# Mutating a minibinder against a DNA-binding protein

A tryptophan in a glycine-rich loop was the landmark of this site on the target, a DNA-binding protein. The 90-residue minibinder met the site with helices 1, 2 and 5, and laid its C-terminal loop against that tryptophan.

Target: MSLDGFVTGPGPGPENGLGDGGEALHTWALRPDPVDSDVLDETVAATGAVIMGRRLFDIVDGPHGWNDEMGYGAGRAAEPPVLVVTRTPPGHVRLAGRMTFVIDGLASAIAKGAAIAGDRDVVIMGGAQVIRGALDARLVHELRLHLAPVLLGAGTPLFTAAHSRRLRQVHVRASGQATHLTYLVG

Starting binder: GKKIKEFQRMLVKRNIGEDELLLFKKMMKSLKKGKKVTEEDADKVIEKYKDELKEIFNEDEFELFKKAVEEDPEFLRSIYIFLQYLFFNF

Co-folded model of the target and the binder:
Amino acid sequence: MSLDGFVTGPGPGPENGLGDGGEALHTWALRPDPVDSDVLDETVAATGAVIMGRRLFDIVDGPHGWNDEMGYGAGRAAEPPVLVVTRTPPGHVRLAGRMTFVIDGLASAIAKGAAIAGDRDVVIMGGAQVIRGALDARLVHELRLHLAPVLLGAGTPLFTAAHSRRLRQVHVRASGQATHLTYLVG
Amino acid sequence: GKKIKEFQRMLVKRNIGEDELLLFKKMMKSLKKGKKVTEEDADKVIEKYKDELKEIFNEDEFELFKKAVEEDPEFLRSIYIFLQYLFFNF
């Protein structure tokens, strides 16, 4: 996320990635410092299930998307199952062994994810619409932010005025590339 | 394919930065939108950015890159997206 609250720059999509200037948003994950690597490893190890929207799924399931070595949890001891929130399941799924489609809404997906995850976390990976929907429905208990040192000025905001609330800060770690923040919601 | 996976593994280990991402973005944007990438189209883009590619890849890495694109020319479009959307939680 940019310092000014955007998860993409303007014009995100298959032809423009994370939008104009979005290249700076995830360099901490591509070229991690030791602190950044620890954050990545700890987050994956704690994850028991992943929730994503249909747009992100279509990218991840593409011919050059995730595989046994690339994607969330790849090359680590656990590769958590993924629940995809969509009204209409796709006809063909390349990653069928990891993917479950949930057609009855985000709350149902989170409940199913929690049953799978047990004591581990249910992580809402994105995109912004799925995260906003979870915040609106008060289904988010913990907010983990990775602030890149960039001002985008425009793009896809993560938060809206409807998400106004107090948070409790419980953890902060910083590298030269990002500030990693953990808040309790609620 | 096999060569695409091998190249993707190499990218993970390379600690790719913003300058490398911007190069791949330029290469992707040199391709026509909404049109399937032909082998000829991919070869033209690789030749256009050959000097920049050789600055970031050694000879073996560059040959692997060319073989990955030969395996599926559409991969040239996918590298930037792969790095932006698909490779963010290692």

Nobody measured binding here; all structures and outcomes were computed predictions.

## 1. N89P

Binder N89, in the C-terminal loop, only grazed target M125. Placed in the starting design, N89P shifted predicted binding favorably and became the running best.

The proline merely brushed target T43 and H146, but binder L86 and F87 gained packing on target A74. Proline restricts its own backbone, so it probably helped by shaping the loop for its neighbors.

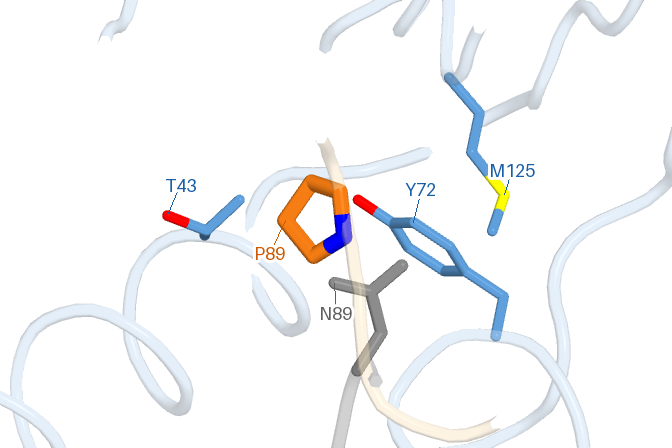
N89P with the old binder laid onto the new pose: old side chain gray, new one orange, and target T43, Y72 and M125 blue. Throughout, dashed lines are the polar contacts of just the one model drawn; the text follows the consensus of the predictions, so the two can differ.

## 2. F90R

The binder's last residue, F90, rested on target M125. The F90R variant was predicted to engage the target less strongly than the running best did.

Its pose was too uncertain to interpret. Plausibly, a charged side chain that needs water was a poor substitute for a ring against methionine.

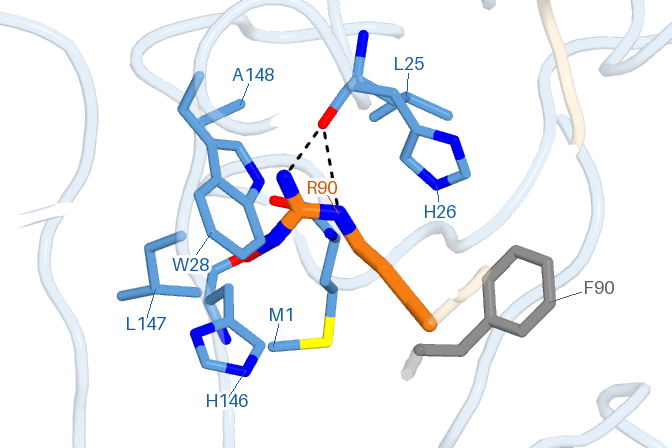
F90R, shown with target residues including M1, H26, W28 and H146.

## 3. F75Y

Binder F75, in helix 5, leaned on target H64. For F75Y, the computed binding verdict was about neutral, so phenylalanine stayed.

Tyrosine packed on the same histidine, while nearby contacts were both gained and lost. The added hydroxyl apparently contributed little.

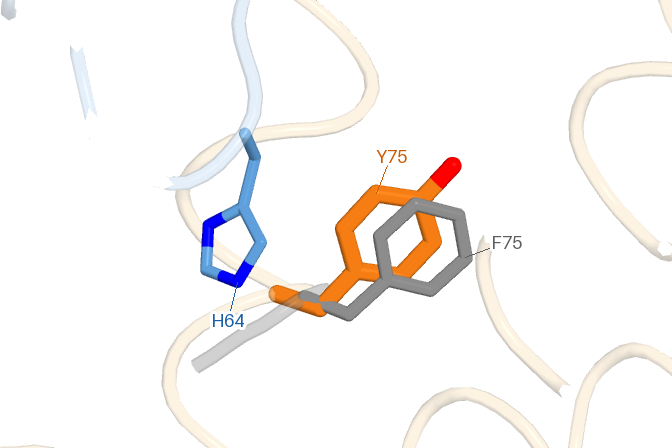
F75Y beside target H64.

## 4. F88P

In the binder's C-terminal loop, F88 lay against target H26. The F88P change seemed to help predicted binding and joined N89P in the running best.

P88 packed against target Y72 instead. Binder R77 and S78 gained contacts with target H64, while binder I4, Q8 and D72 lost some. Consecutive prolines may have stiffened the loop in a shape that suited the site.

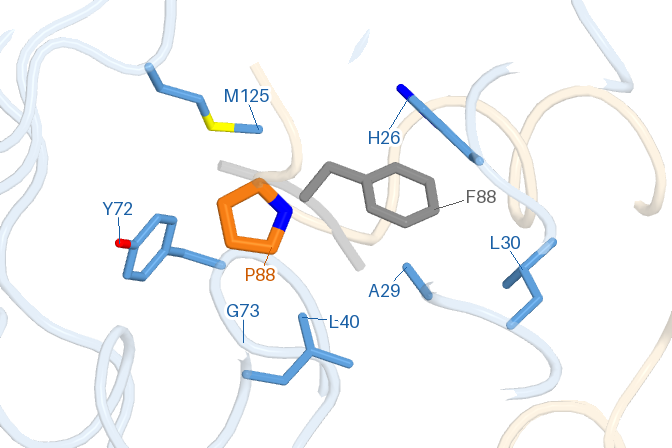
F88P among target residues including H26, Y72 and M125.

## 5. Y85Q

Binder Y85, just past helix 5, packed against target G17, L18, L56 and I59. It also hydrogen-bonded to the backbone of target G17 and, through its own backbone, to target W66. Placed in the running best, Y85Q shifted predicted binding sharply for the worse.

No reliable pose emerged. Glutamine can form hydrogen bonds, but probably could not replace a broad ring against those aliphatic side chains.

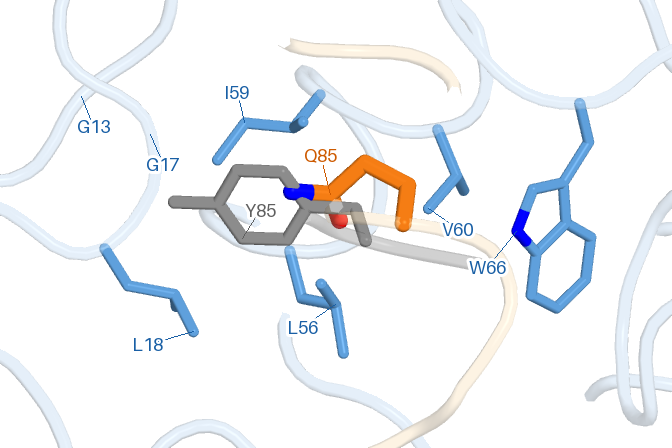
Y85Q with target residues including G17, L18, L56, I59 and W66.

## 6. P89L

By now, binder P89 lightly touched target H26 and H146. The P89L variant was modelled as engaging the target less strongly than the running best did.

Leucine made fuller contact with target H26, while binder K5 lost its salt bridge to target E69. The extra packing apparently did not make up for losing proline's backbone restraint.

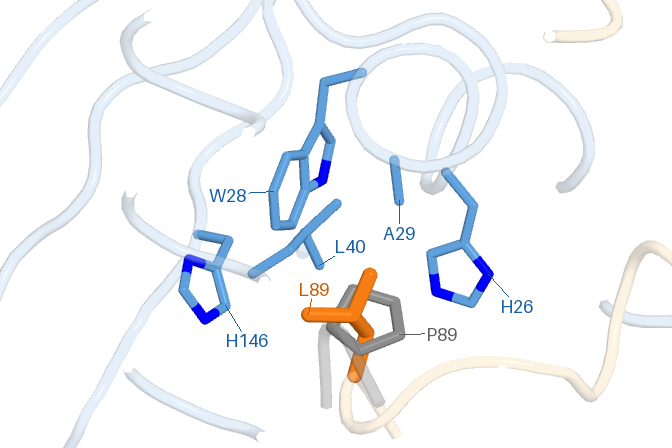
P89L near target H26, W28, A29, L40 and H146.

## 7. F87Y

Binder loop residue F87 sat against target A29, L30 and A74. The predicted binding verdict on F87Y was roughly neutral, and it was not kept.

Tyrosine retained that packing, added target L40 and G73, and hydrogen-bonded to target R76. The cost of stripping water from the hydroxyl may have offset those gains.

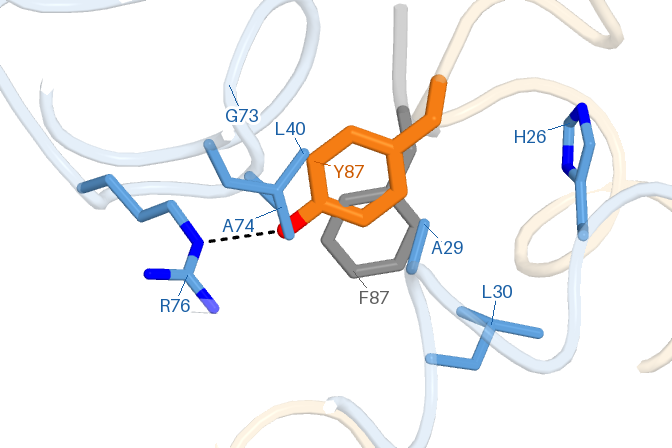
F87Y with target residues including A29, L30, L40, A74 and R76.

## 8. F82Y

On binder helix 5, F82 packed against target M70 and shared a backbone hydrogen bond with target H64. The F82Y change appeared to hurt predicted binding.

Tyrosine lay on target G65 instead, and binder R77 and I81 lost their packing on target H64. The hydroxyl may have been unwelcome beside the methionine, displacing the ring.

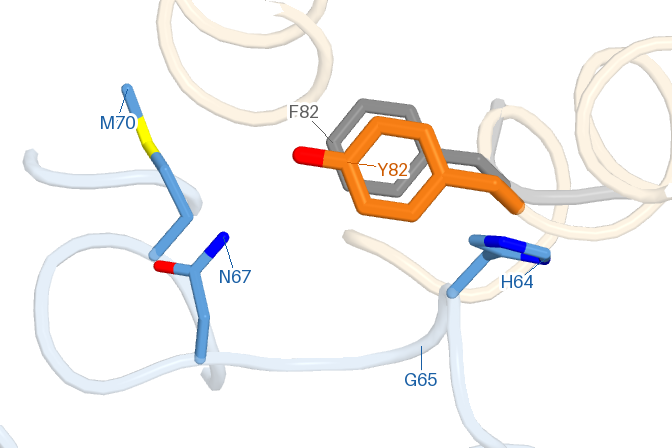
F82Y beside target H64, G65, N67 and M70.

## 9. L83A

Binder L83, also in helix 5, met target L30. Introducing L83A into the running best shifted computed binding unfavorably.

Alanine scarcely reached that leucine. Other contacts rearranged too, but the simplest reading was that the shorter side chain gave up useful hydrophobic packing.

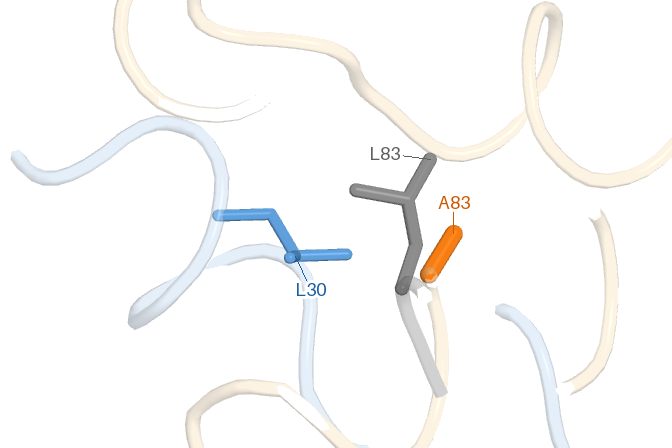
L83A opposite target L30.

## 10. P89S

Binder P89 still made only glancing contact with target H26 and H146. The P89S variant was predicted to engage the target far less strongly than the running best did.

Serine hydrogen-bonded to the backbone of target M125, but binder K5 lost its salt bridge to target E69, and binder S78 its hydrogen bond to target H64. As with leucine, the loop probably lost its restraint, this time without nonpolar packing to compensate.

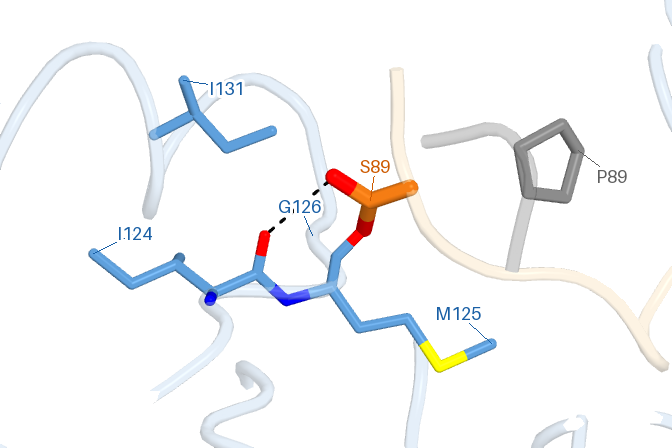
P89S, with the old binder laid onto the new pose, near target I124, M125, G126 and I131.

## 11. R9H

In binder helix 1, R9 formed a salt bridge with target E69 and rested on target M70. For R9H, the modelled binding verdict was essentially neutral, so arginine remained.

Histidine hydrogen-bonded to target E69 and packed against both partners, suggesting that a polar contact could stand in for the salt bridge.

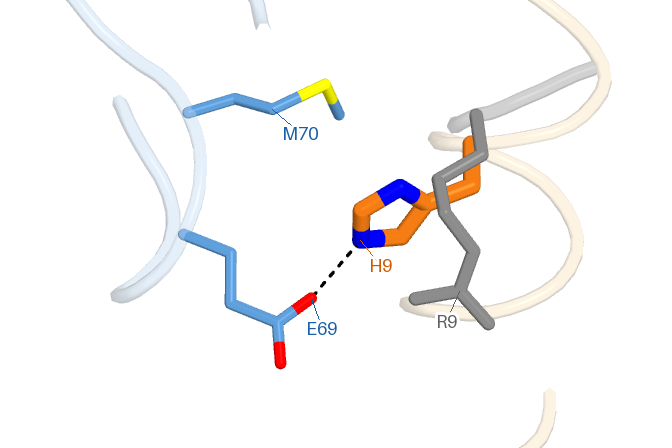
R9H alongside target E69 and M70.

## 12. Q8Y

Binder Q8, also in helix 1, hydrogen-bonded to target N67. The Q8Y change seemed to help predicted binding and was carried forward with both prolines.

Tyrosine only skimmed target N67 and M70, so its own contacts did not explain the gain. The benefit may have been indirect: binder L86 gained a backbone hydrogen bond with target G73, and binder F87 packed against that glycine.

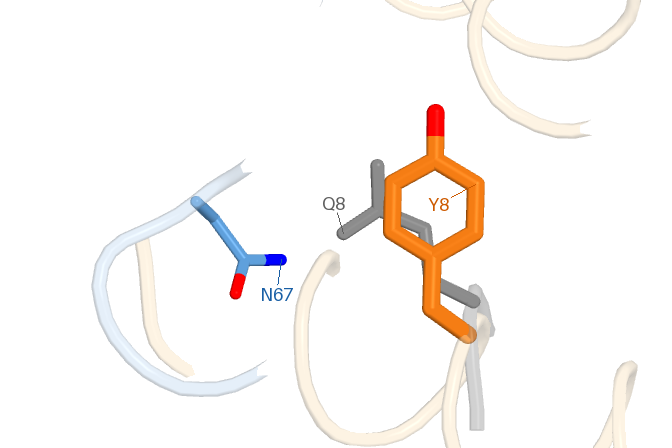
Q8Y next to target N67.

## 13. S78N

From binder helix 5, S78 packed against target H64 and hydrogen-bonded to it. In the running best, S78N caused a large unfavorable shift in predicted binding.

Asparagine kept those contacts and added a hydrogen bond to the backbone of target P63, yet binder P89 lost its contacts with target M1 and L18. The larger side chain may have nudged the helix and unseated the loop beyond it.

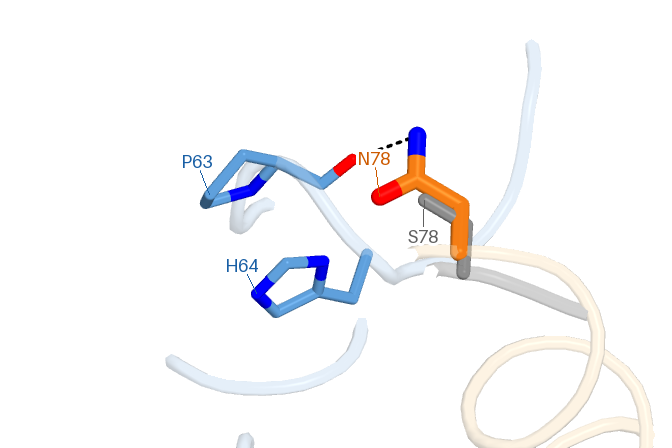
S78N beside target P63 and H64.

## 14. P88M

Binder P88 now packed against target Y72 and M125, with a backbone hydrogen bond to target H26. The P88M variant was computed to engage the target much less strongly than the running best did.

Methionine reached target L56 and M125, but the contacts with target H26 and Y72 disappeared, as did the bond between binder L86 and target G73. Like the original phenylalanine, it offered hydrophobic bulk where backbone shape probably mattered more.

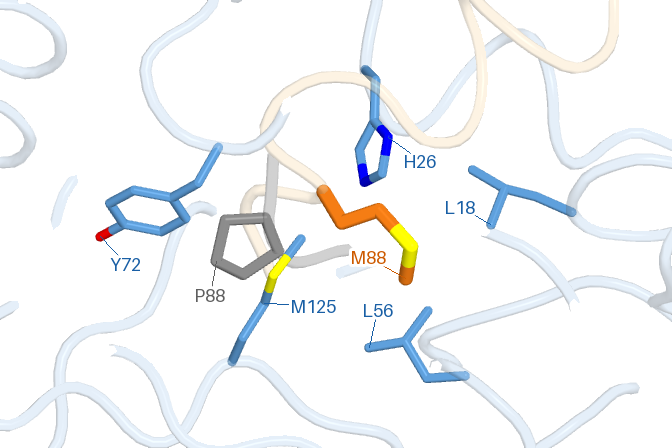
P88M among target L18, H26, L56, Y72 and M125.

## 15. F87D

The ring of binder F87 lay against target A29, L40, G73 and A74. The F87D change seemed to hurt predicted binding.

Aspartate hydrogen-bonded to the target backbone at G71 and G73, but lost the packing on target A29, L40 and A74. A short, charged side chain likely suited this largely nonpolar patch less well than either aromatic ring.

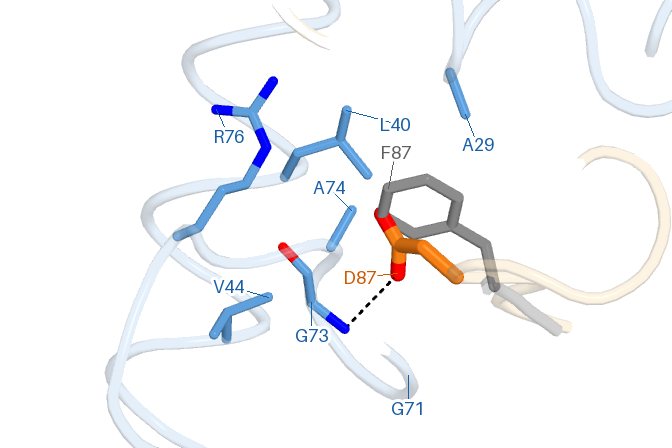
F87D with target residues including A29, L40, G71, G73 and A74.

## The resulting design

The overall best was Q8Y+F88P+N89P, with predicted binding far better than that of the start.

Final binder: GKKIKEFYRMLVKRNIGEDELLLFKKMMKSLKKGKKVTEEDADKVIEKYKDELKEIFNEDEFELFKKAVEEDPEFLRSIYIFLQYLFPPF

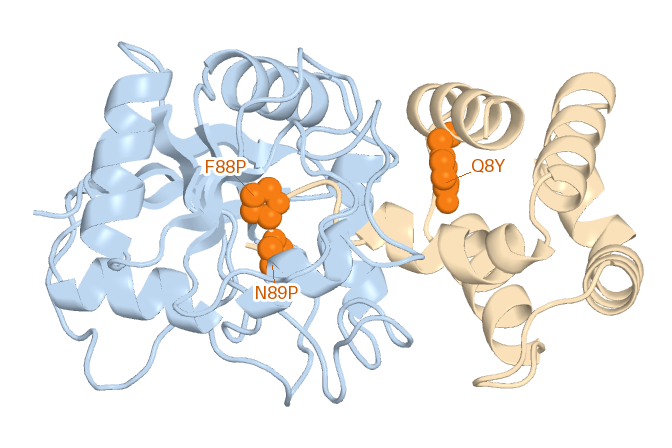
The whole final complex, with the target pale blue, the binder pale orange and the side chains of Q8Y+F88P+N89P as orange spheres.

## What this target wanted

The predictions favored a restrained, largely hydrophobic C-terminal loop on the binder. That meant prolines at 88 and 89, tyrosine at 85 against target L18, L56 and I59, phenylalanine or tyrosine at 87, and phenylalanine at 90, which ended up against target V7, M125, I131 and L158.

On binder helix 5, they favored a small serine at 78 beside target H64, phenylalanine at 82 against target W66 and M70, and leucine at 83 against target L30. Tyrosine was preferred to glutamine at binder position 8, while F75Y and R9H were tolerated.

They disfavored replacing either proline, swapping the loop's rings for charged or amide side chains, enlarging binder S78, adding a hydroxyl to binder F82 and trimming binder L83. A new hydrogen bond alone was no guarantee of better predicted binding.